# Reading a nanobody interface on FemA

The target is the aminoacyltransferase FemA from Bacillales, and the sequence used here may cover just one domain of it. The binding site lies on helices. One stretch presents the target's K17, V21, Y24, L27 and K28, while another runs from L54 to T70, mixing leucines with glutamates such as E55, E58, E65 and E69.

Target sequence: MLKLAYIDLENLLEKQKEKTVSLYQALKEAEQKLQENPNSKKSKTKHQQVKQQLEKQEKKLAETEQLIETDGTILDLAAALYIYNEHEMYYLSSGSNPKYNAYMGAYRLQWEMIKFAKEHHIDRYNFYGITGDFSDGAEDAGV

Starting nanobody (VHH) sequence: EVQLVESGGGVVQPGGSLRLSCVASRIDSILLYIAWYRQTPGNQRDWLATIFYTGTTKYADSVKGRFTVSRDNAKNTVYLQMNSLRPEDTALYYCRDGINGYWGQGTLVTVSS

The two are predicted to dock like this:
């Protein structure tokens, strides 16, 4: 059984735009509170935190747009080959694109296959021939 | 009905400079994410530069070092400073709102001796 992890960059970009607008509104609120009490350490710290969050979000937006332009709207993150019987699932072969490691495609594949094993009452999971480090991730890379 | 309005285009000699401006037609529209493009007849629009609200910038290699994008958030205005202009820079210049996808009407820049 071959499994592929991918991400839809247009959907990701739309979510990033929504987050950017939300962070801008939070920044304006933090600026107003700072103007009301300019010497408050709490207000200064909150303002700086929100500004840093917005700046980080802007860089994510820029990176996503560049990826769409260079690589297209659908990114293939990882692929893995699994075989199984009633008792055991084997992780035989995998590949990931290291350019896209930040999207955690390999962790997504591992999570989906653990869910598949539970659904089919497979009681053993074997990392046969694996040299990479994979961990169980709860984070959906997005779609 | 938000529109972007470019201004500052004109005719300039090679080696000269121009500064373009981008504003929103509505006073309550905030320019969060603005990109500059240009277009020559028969060609697609070329991306030049992008600026975000916090001042993060990106440039196309073709204009890096000659063009500078900047913003004045108090005036809700984005600028494109164009230096060392060449005849190849002759084009219709647009700003685009990257959040909402709005385009301006464009401002014409002509570089000729």
């Amino acid at each position: 059984m071959l499994k592929l992890a991918y991400i839809d960059l247009e959907n990701l970009l739309e979510k990033q735009k929504e987050k950017t607008v939300s962070l801008y509104q939070a920044l304006k609120e933090a600026e107003q509170k700072l103007q009301e009490n300019p010497n408050s350490k709490k207000s200064k710290t909150k303002h700086q935190q929100v500004k840093q969050q917005l700046e980080k979000q802007e860089k994510k937006l820029a990176e996503t747009e560049q990826l769409i332009e260079t690589d297209g709207t659908i990114l293939d993150l990882a692929a893995a080959l699994y075989i199984y019987n009633e008792h055991e699932m084997y992780y035989l072969s995998s590949g990931s694109n290291p350019k896209y490691n930040a999207y955690m495609g390999a962790y997504r594949l591992q999570w989906e296959m653990i869910k598949f094993a539970k659904e089919h009452h497979i009681d053993r999971y074997n990392f046969y021939g694996i040299t990479g480090d994979f961990s169980d991730g709860a984070e959906d890379a997005g779609v | 009905e938000v529109q972007l309005v470019e201004s500052g285009g004109g005719v300039v000699q090679p080696g000269g400079s121009l500064r373009l401006s981008c504003v929103a037609s509505r006073i309550d529209s905030i320019l969060l994410y603005i990109a500059w493009y240009r277009q020559t007849p028969g060609n697609q629009r070329d991306w030049l530069a992008t600026i975000f609200y916090t001042g993060t910038t990106k440039y196309a290699d073709s204009v890096k070092g000659r063009f500078t994008v900047s913003r004045d958030n108090a005036k809700n205005t984005v600028y494109l400073q164009m230096n060392s202009l060449r005849p190849e820079d002759t084009a219709l210049y647009y700003c685009r709102d990257g959040i909402n996808g709005y385009w301006g009407q464009g401002t014409l820049v002509t570089v000729s001796s």

Every structure and binding outcome described here comes from a structure prediction model, not from measurement. Residues are numbered sequentially along each chain, without an antibody numbering scheme. Each variant is made from the working design, the best one so far, and is compared with it.

## CDR1 and CDR3 near the target's K17 and V21

How does the starting nanobody respond to L32M together with I99Y?

The variant is less likely to bind, by the model, so the starting sequence remains the working design. In CDR1, L32 rests against the target's V21 and Y24, whereas methionine lies against K17 and T20 instead. In CDR3, tyrosine keeps I99's contact with the target's K17, adds a backbone hydrogen bond to it and reaches V21. Losing the leucine's fit against Y24 may outweigh these gains, but the two substitutions cannot be judged separately.

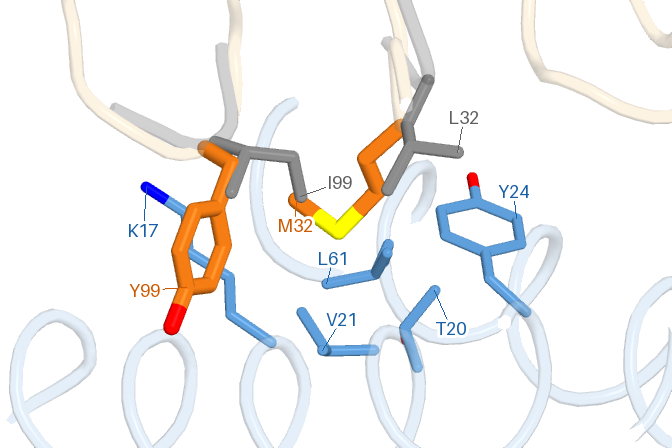
L32M and I99Y near the target's K17, T20, V21, Y24 and L61, with old side chains in gray, new ones in orange and target residues in blue. Here and below, any dashes link polar atoms that lie close in one sampled model; some don't hold up in repeat predictions, and the text doesn't count them.

## CDR2 and CDR3 along the target's glutamates

What does T56V do in CDR2?

It is superior by the score and is carried into the working design. Threonine only grazes the target's E58 and K59, while valine settles against E55 and K59. Elsewhere, the binder's I99 picks up the target's V21. Valine has nearly the shape of threonine, with a methyl in place of the hydroxyl, so it probably suits the nonpolar stems of these charged side chains better.

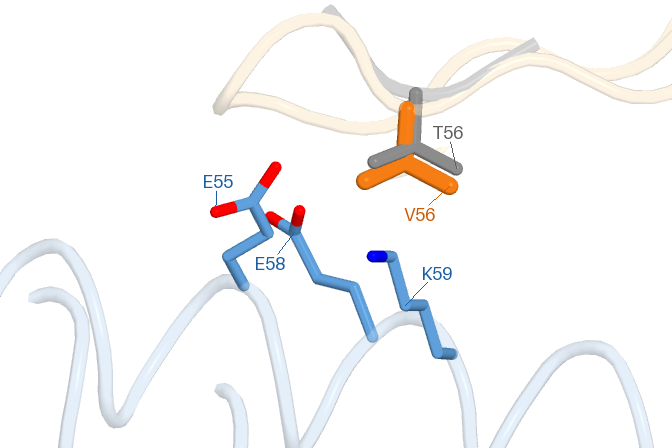
T56V beside the target's E55, E58 and K59.

What happens with G98D in CDR3?

By the model, binding becomes less likely, and glycine stays. Both residues form a backbone hydrogen bond with the target's K17, but aspartate also puts a negative charge close to the target's E65. Repulsion is the likely explanation, although the binder's L32 also loses contact with the target's V21.

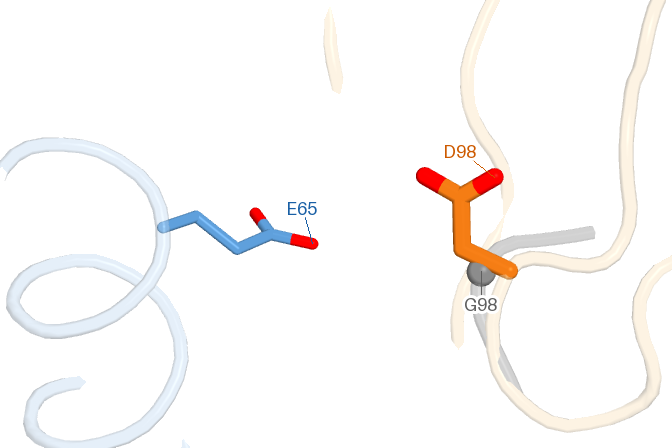
G98D and the target's E65.

How does T54S compare with the working design?

The score rates it inferior, and it is set aside. The binder's T54 lies against the target's L54, E55 and E58, and it hydrogen-bonds to E58 through both backbone and side chain. Serine preserves those bonds but packs only against E55, and the binder's L32 again leaves the target's V21. Threonine's methyl group therefore seems to supply useful packing that a hydroxyl alone cannot.

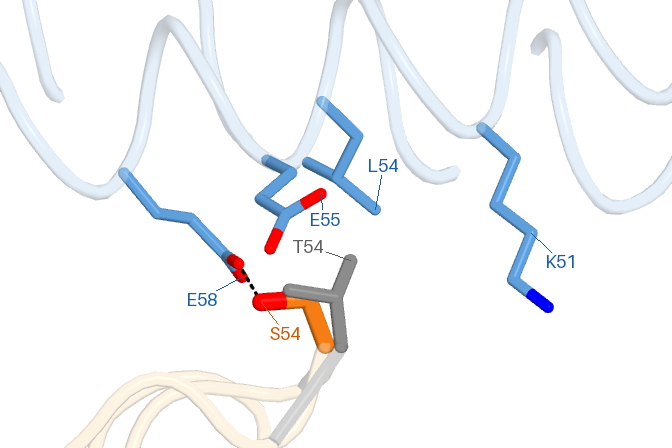
T54S among the target's K51, L54, E55 and E58.

What follows from combining I30A, T54I and I99V?

This variant is far less likely to bind, by the model, and none of its substitutions is kept. Alanine at CDR1 position 30 still touches the target's Y24, while valine at 99 holds V21 but lets go of K17. Isoleucine at 54 keeps threonine's packing and extends it to the target's K51, yet has no hydroxyl to bond with E58. Covering a carboxylate while removing its partner could be costly, though the other two substitutions may share the blame.

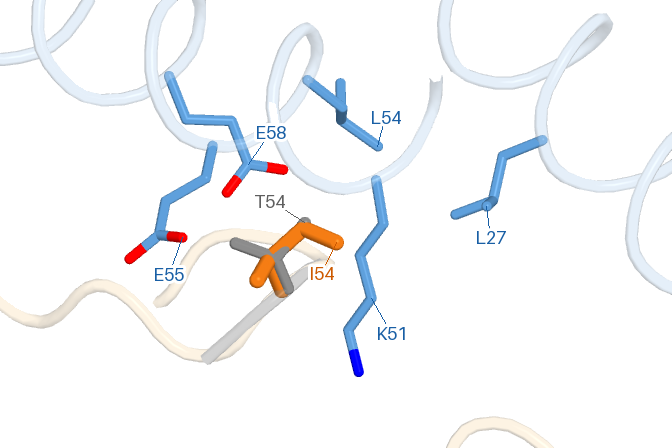
T54I with the target's L27, K51, L54, E55 and E58.

Where do Y53F, T54I and V56T, all in CDR2, leave the design?

They make it much inferior by the score, so the working design stands. In that design, the binder's Y53 rests on the target's Y24 and L27, with a side-chain hydrogen bond to K28 and a backbone one to E58. Phenylalanine keeps all but the K28 bond. Isoleucine at 54 again gives up the side-chain bond to the target's E58, this time trading contact with E55 for K51, and threonine at 56 only brushes E58.

Returning to T56 undoes an earlier gain. Both variants containing T54I fare very poorly, which casts suspicion on that substitution without isolating it.

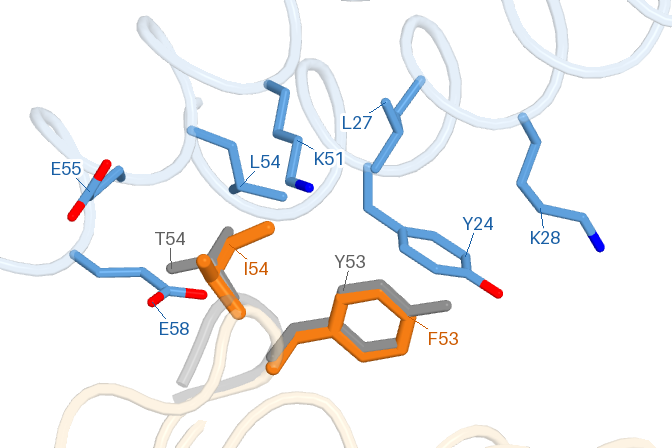
T54I and Y53F near the target's Y24, L27, K28, K51, L54, E55 and E58.

What is the effect of I30W, V56H and K58R together?

The model finds the variant less likely to bind, and it is dropped. Tryptophan at 30 contacts the target's Y24, as isoleucine does, without finding another partner. Arginine at binder position 58 keeps lysine's contact with the target's A62 and adds a hydrogen bond to Q66. Histidine at 56, however, loses valine's packing against the target's E55 and K59 and makes only glancing contact. That loss is a plausible cause, given that the loosely touching threonine is also inferior to valine.

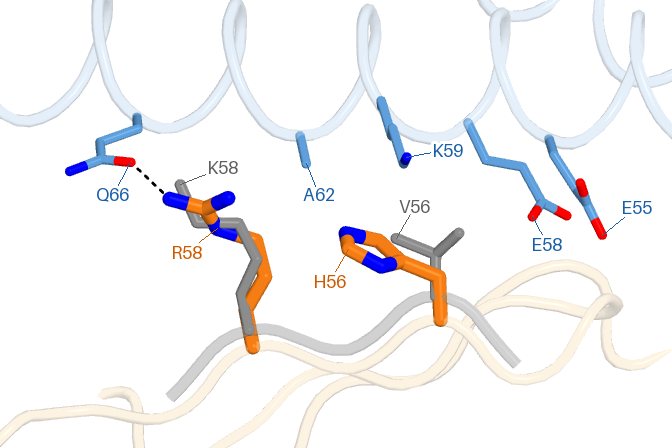
K58R and V56H alongside the target's E55, E58, K59, A62 and Q66.

## CDR1 and CDR3 around the target's Y24, L61 and E65

How does the pairing of Y33F and G98K fare?

The pair is more likely to bind, by the model, and both substitutions join the working design. Phenylalanine at CDR1 position 33 keeps tyrosine's packing on the target's L61 and E65 but gives up the hydrogen bond to E65. Lysine at 98 retains the backbone bond to the target's K17 and forms a salt bridge with E65, so the glutamate exchanges a neutral partner for a charged one. The contrast with G98D suggests that positive charge suits position 98, although neither substitution is tested alone.

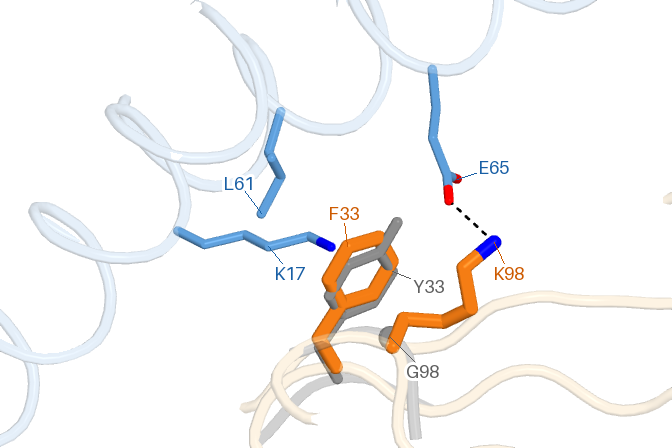
Y33F and G98K with the target's K17, L61 and E65.

What does I30T do by itself?

The score is essentially unchanged, and isoleucine stays in the working design. Threonine keeps the contact with the target's Y24 and adds a hydrogen bond to it. The new bond may simply offset a smaller nonpolar surface and the cost of taking a hydroxyl out of water.

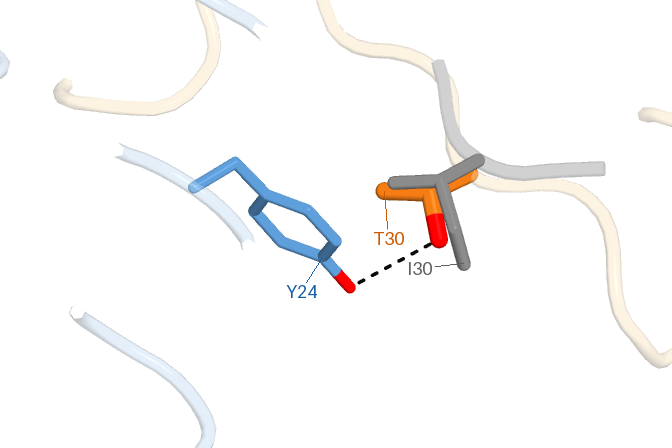
I30T next to the target's Y24.

What comes of F33L?

Binding is far less likely, by the model, so phenylalanine remains. Its ring lies against the target's L61 and E65, whereas leucine only skims E58 and L61. The effects spread: the binder's L32 leaves the target's V21, F52 leaves L61, and Y53 loses its bond to K28. New contacts from the binder's Y53, V56 and I99 to the target's L54, E55 and T20, respectively, do not compensate. Position 33 appears to need the reach and flat face of an aromatic ring, since being hydrophobic is not enough.

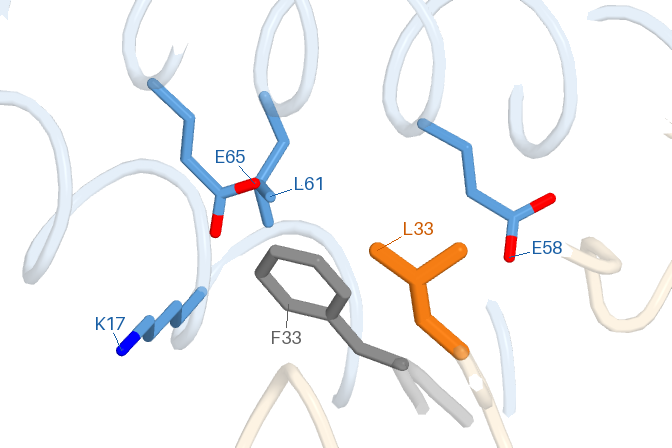
F33L near the target's K17, E58, L61 and E65.

How do L32T, F33Y and Y53W perform as a set?

By the score they are greatly inferior, and the working design is unchanged. Threonine at 32 keeps the target's Y24 but loses V21. Tyrosine at 33 holds the target's L61 and E65, restores the hydrogen bond to E65 and also touches K17. Tryptophan at 53 retains its predecessor's packing and backbone bond and reaches the target's L54, but forfeits the bond to K28.

Tyrosine at 33 belongs to earlier working designs, so positions 32 and 53 are the more natural suspects. The contacts do not establish which causes so large a drop.

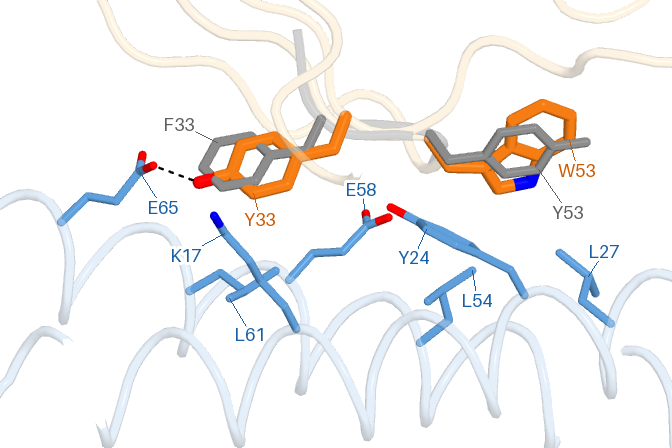
Y53W and F33Y among the target's K17, Y24, L27, L54, E58, L61 and E65.

What changes with K98R?

The model sees about the same likelihood of binding, and lysine is retained. Arginine preserves the salt bridge to the target's E65 and the backbone bond to K17, but brings its positive charge near that same K17. Meanwhile, the binder's F33 gains contact with the target's K17, W47 meets E69, and T50 hydrogen-bonds to E65. These gains may balance the repulsion, leaving either basic residue suitable.

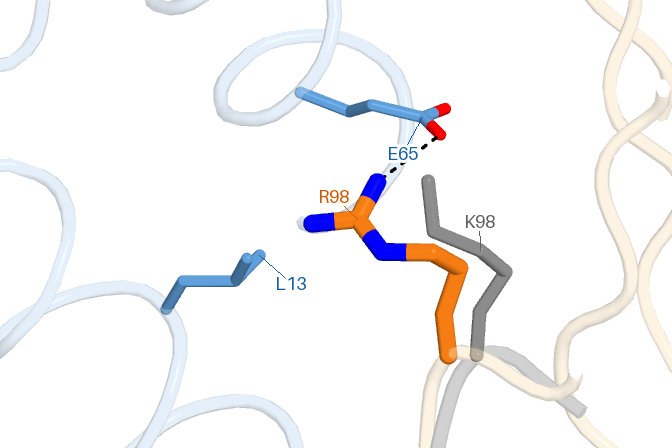
K98R with the target's L13 and E65.

## CDR2 and its neighbors

What results from I30T, I34T and F52L in combination?

The variant is superior by the score, and all three substitutions enter the working design. Threonine at 30 again packs against and hydrogen-bonds to the target's Y24. CDR1 position 34 has no lasting target contact as either isoleucine or threonine. In CDR2, F52 touches the target's E58, L61 and A62, while leucine touches only E58.

Elsewhere, the binder's framework Y37 gains packing and a hydrogen bond with the target's E69, and F33 reaches K17. The binder's L32 and T54 lose the target's V21 and E55, respectively. Since I30T alone is neutral, the gain probably involves I34T or F52L, perhaps by letting the nanobody settle differently, but the direct contacts do not explain it.

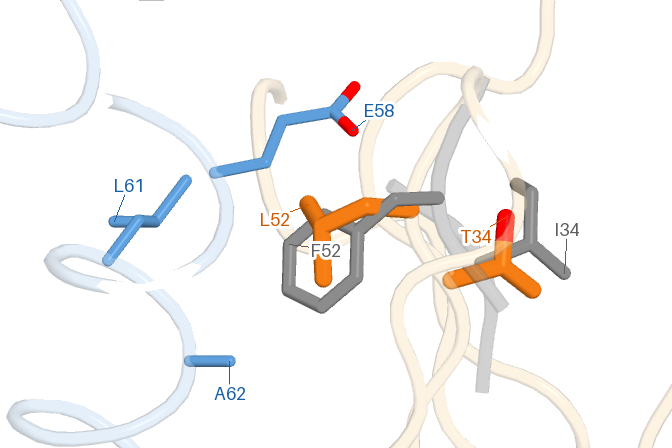
F52L and I34T, with the target's E58, L61 and A62.

How does the model treat L52Y with Y53G?

It judges binding much less likely, and both substitutions are discarded. In the working design, L52 rests on the target's E58, while Y53 engages Y24, L27, K28 and E58. The variant cannot be placed reliably on the target, so its contacts are unknown. Glycine removes the whole Y53 side chain and makes the loop more flexible, which could cost it an anchor, though the bulkier residue at 52 may contribute too.

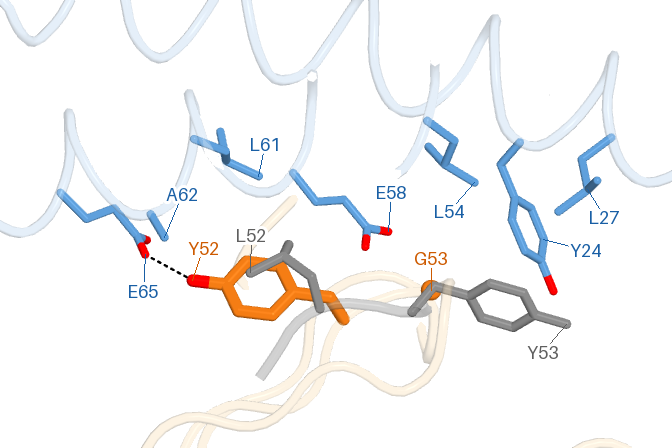
Y53G and L52Y with the target's Y24, L27, L54, E58, L61, A62 and E65.

What is the consequence of Y59F in CDR2?

The variant is level with the working design by the score, and tyrosine stays. Either residue makes a backbone hydrogen bond with the target's Q66. The tyrosine hydroxyl plays no part in that bond, which probably explains why removing it matters so little.

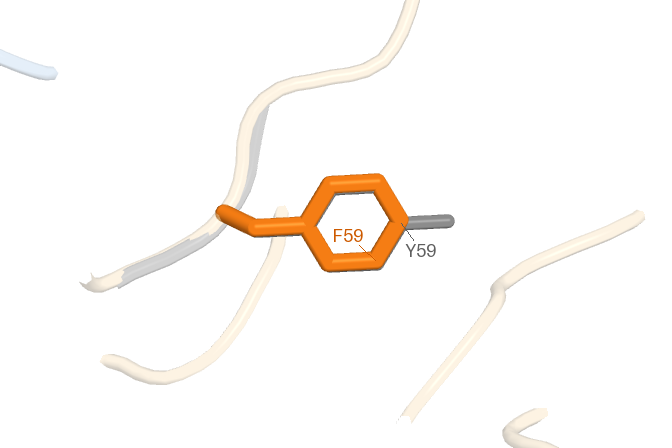
A close-up of Y59F, with no target residue near enough to be drawn.

## The complete interface

The best design overall carries I30T, Y33F, I34T, F52L, T56V and G98K. By the model, it is far more likely to bind than the starting nanobody, and its interface is predicted with confidence.

Final sequence: EVQLVESGGGVVQPGGSLRLSCVASRIDSTLLFTAWYRQTPGNQRDWLATILYTGVTKYADSVKGRFTVSRDNAKNTVYLQMNSLRPEDTALYYCRDKINGYWGQGTLVTVSS

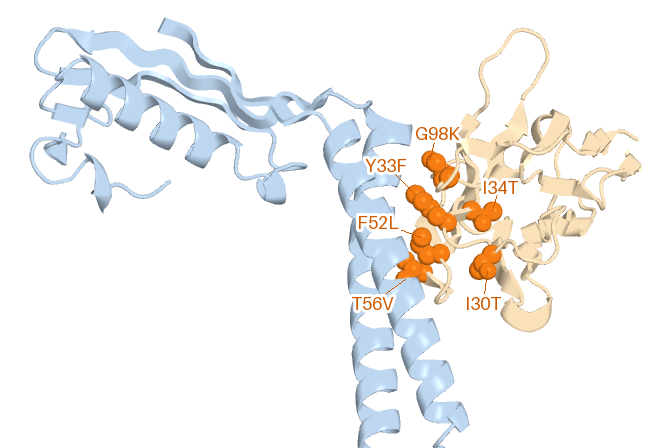
The whole final complex, with the target in pale blue, the binder in pale orange and side chains that differ from the start as orange spheres.

Around the target's L61, E65 and E69, the predictions favor an aromatic ring at binder position 33 and a positive charge, lysine or arginine, at 98. The binder's Y37, W47 and T50 also contact this acidic patch in the final model, though they are never varied.

Along the target's L54 to K59, they favor small, branched side chains: threonine at binder position 54, which both packs and hydrogen-bonds with E58, and nonpolar valine at 56. Tyrosine at 53 links E58 to the target's Y24, L27 and K28. It appears worth keeping, as do the binder's L32 against Y24 and I99 against K17 and V21, although all three are changed only alongside other residues.

The predictions allow isoleucine or threonine at binder position 30 and tyrosine or phenylalanine at 59, and they accommodate leucine at 52 together with threonine at 34. They argue against aspartate at 98, leucine at 33, serine at 54 and threonine at 56. With less certainty, they also disfavor isoleucine at 54, histidine at 56 and replacements for Y53 that give up its bond to the target's K28.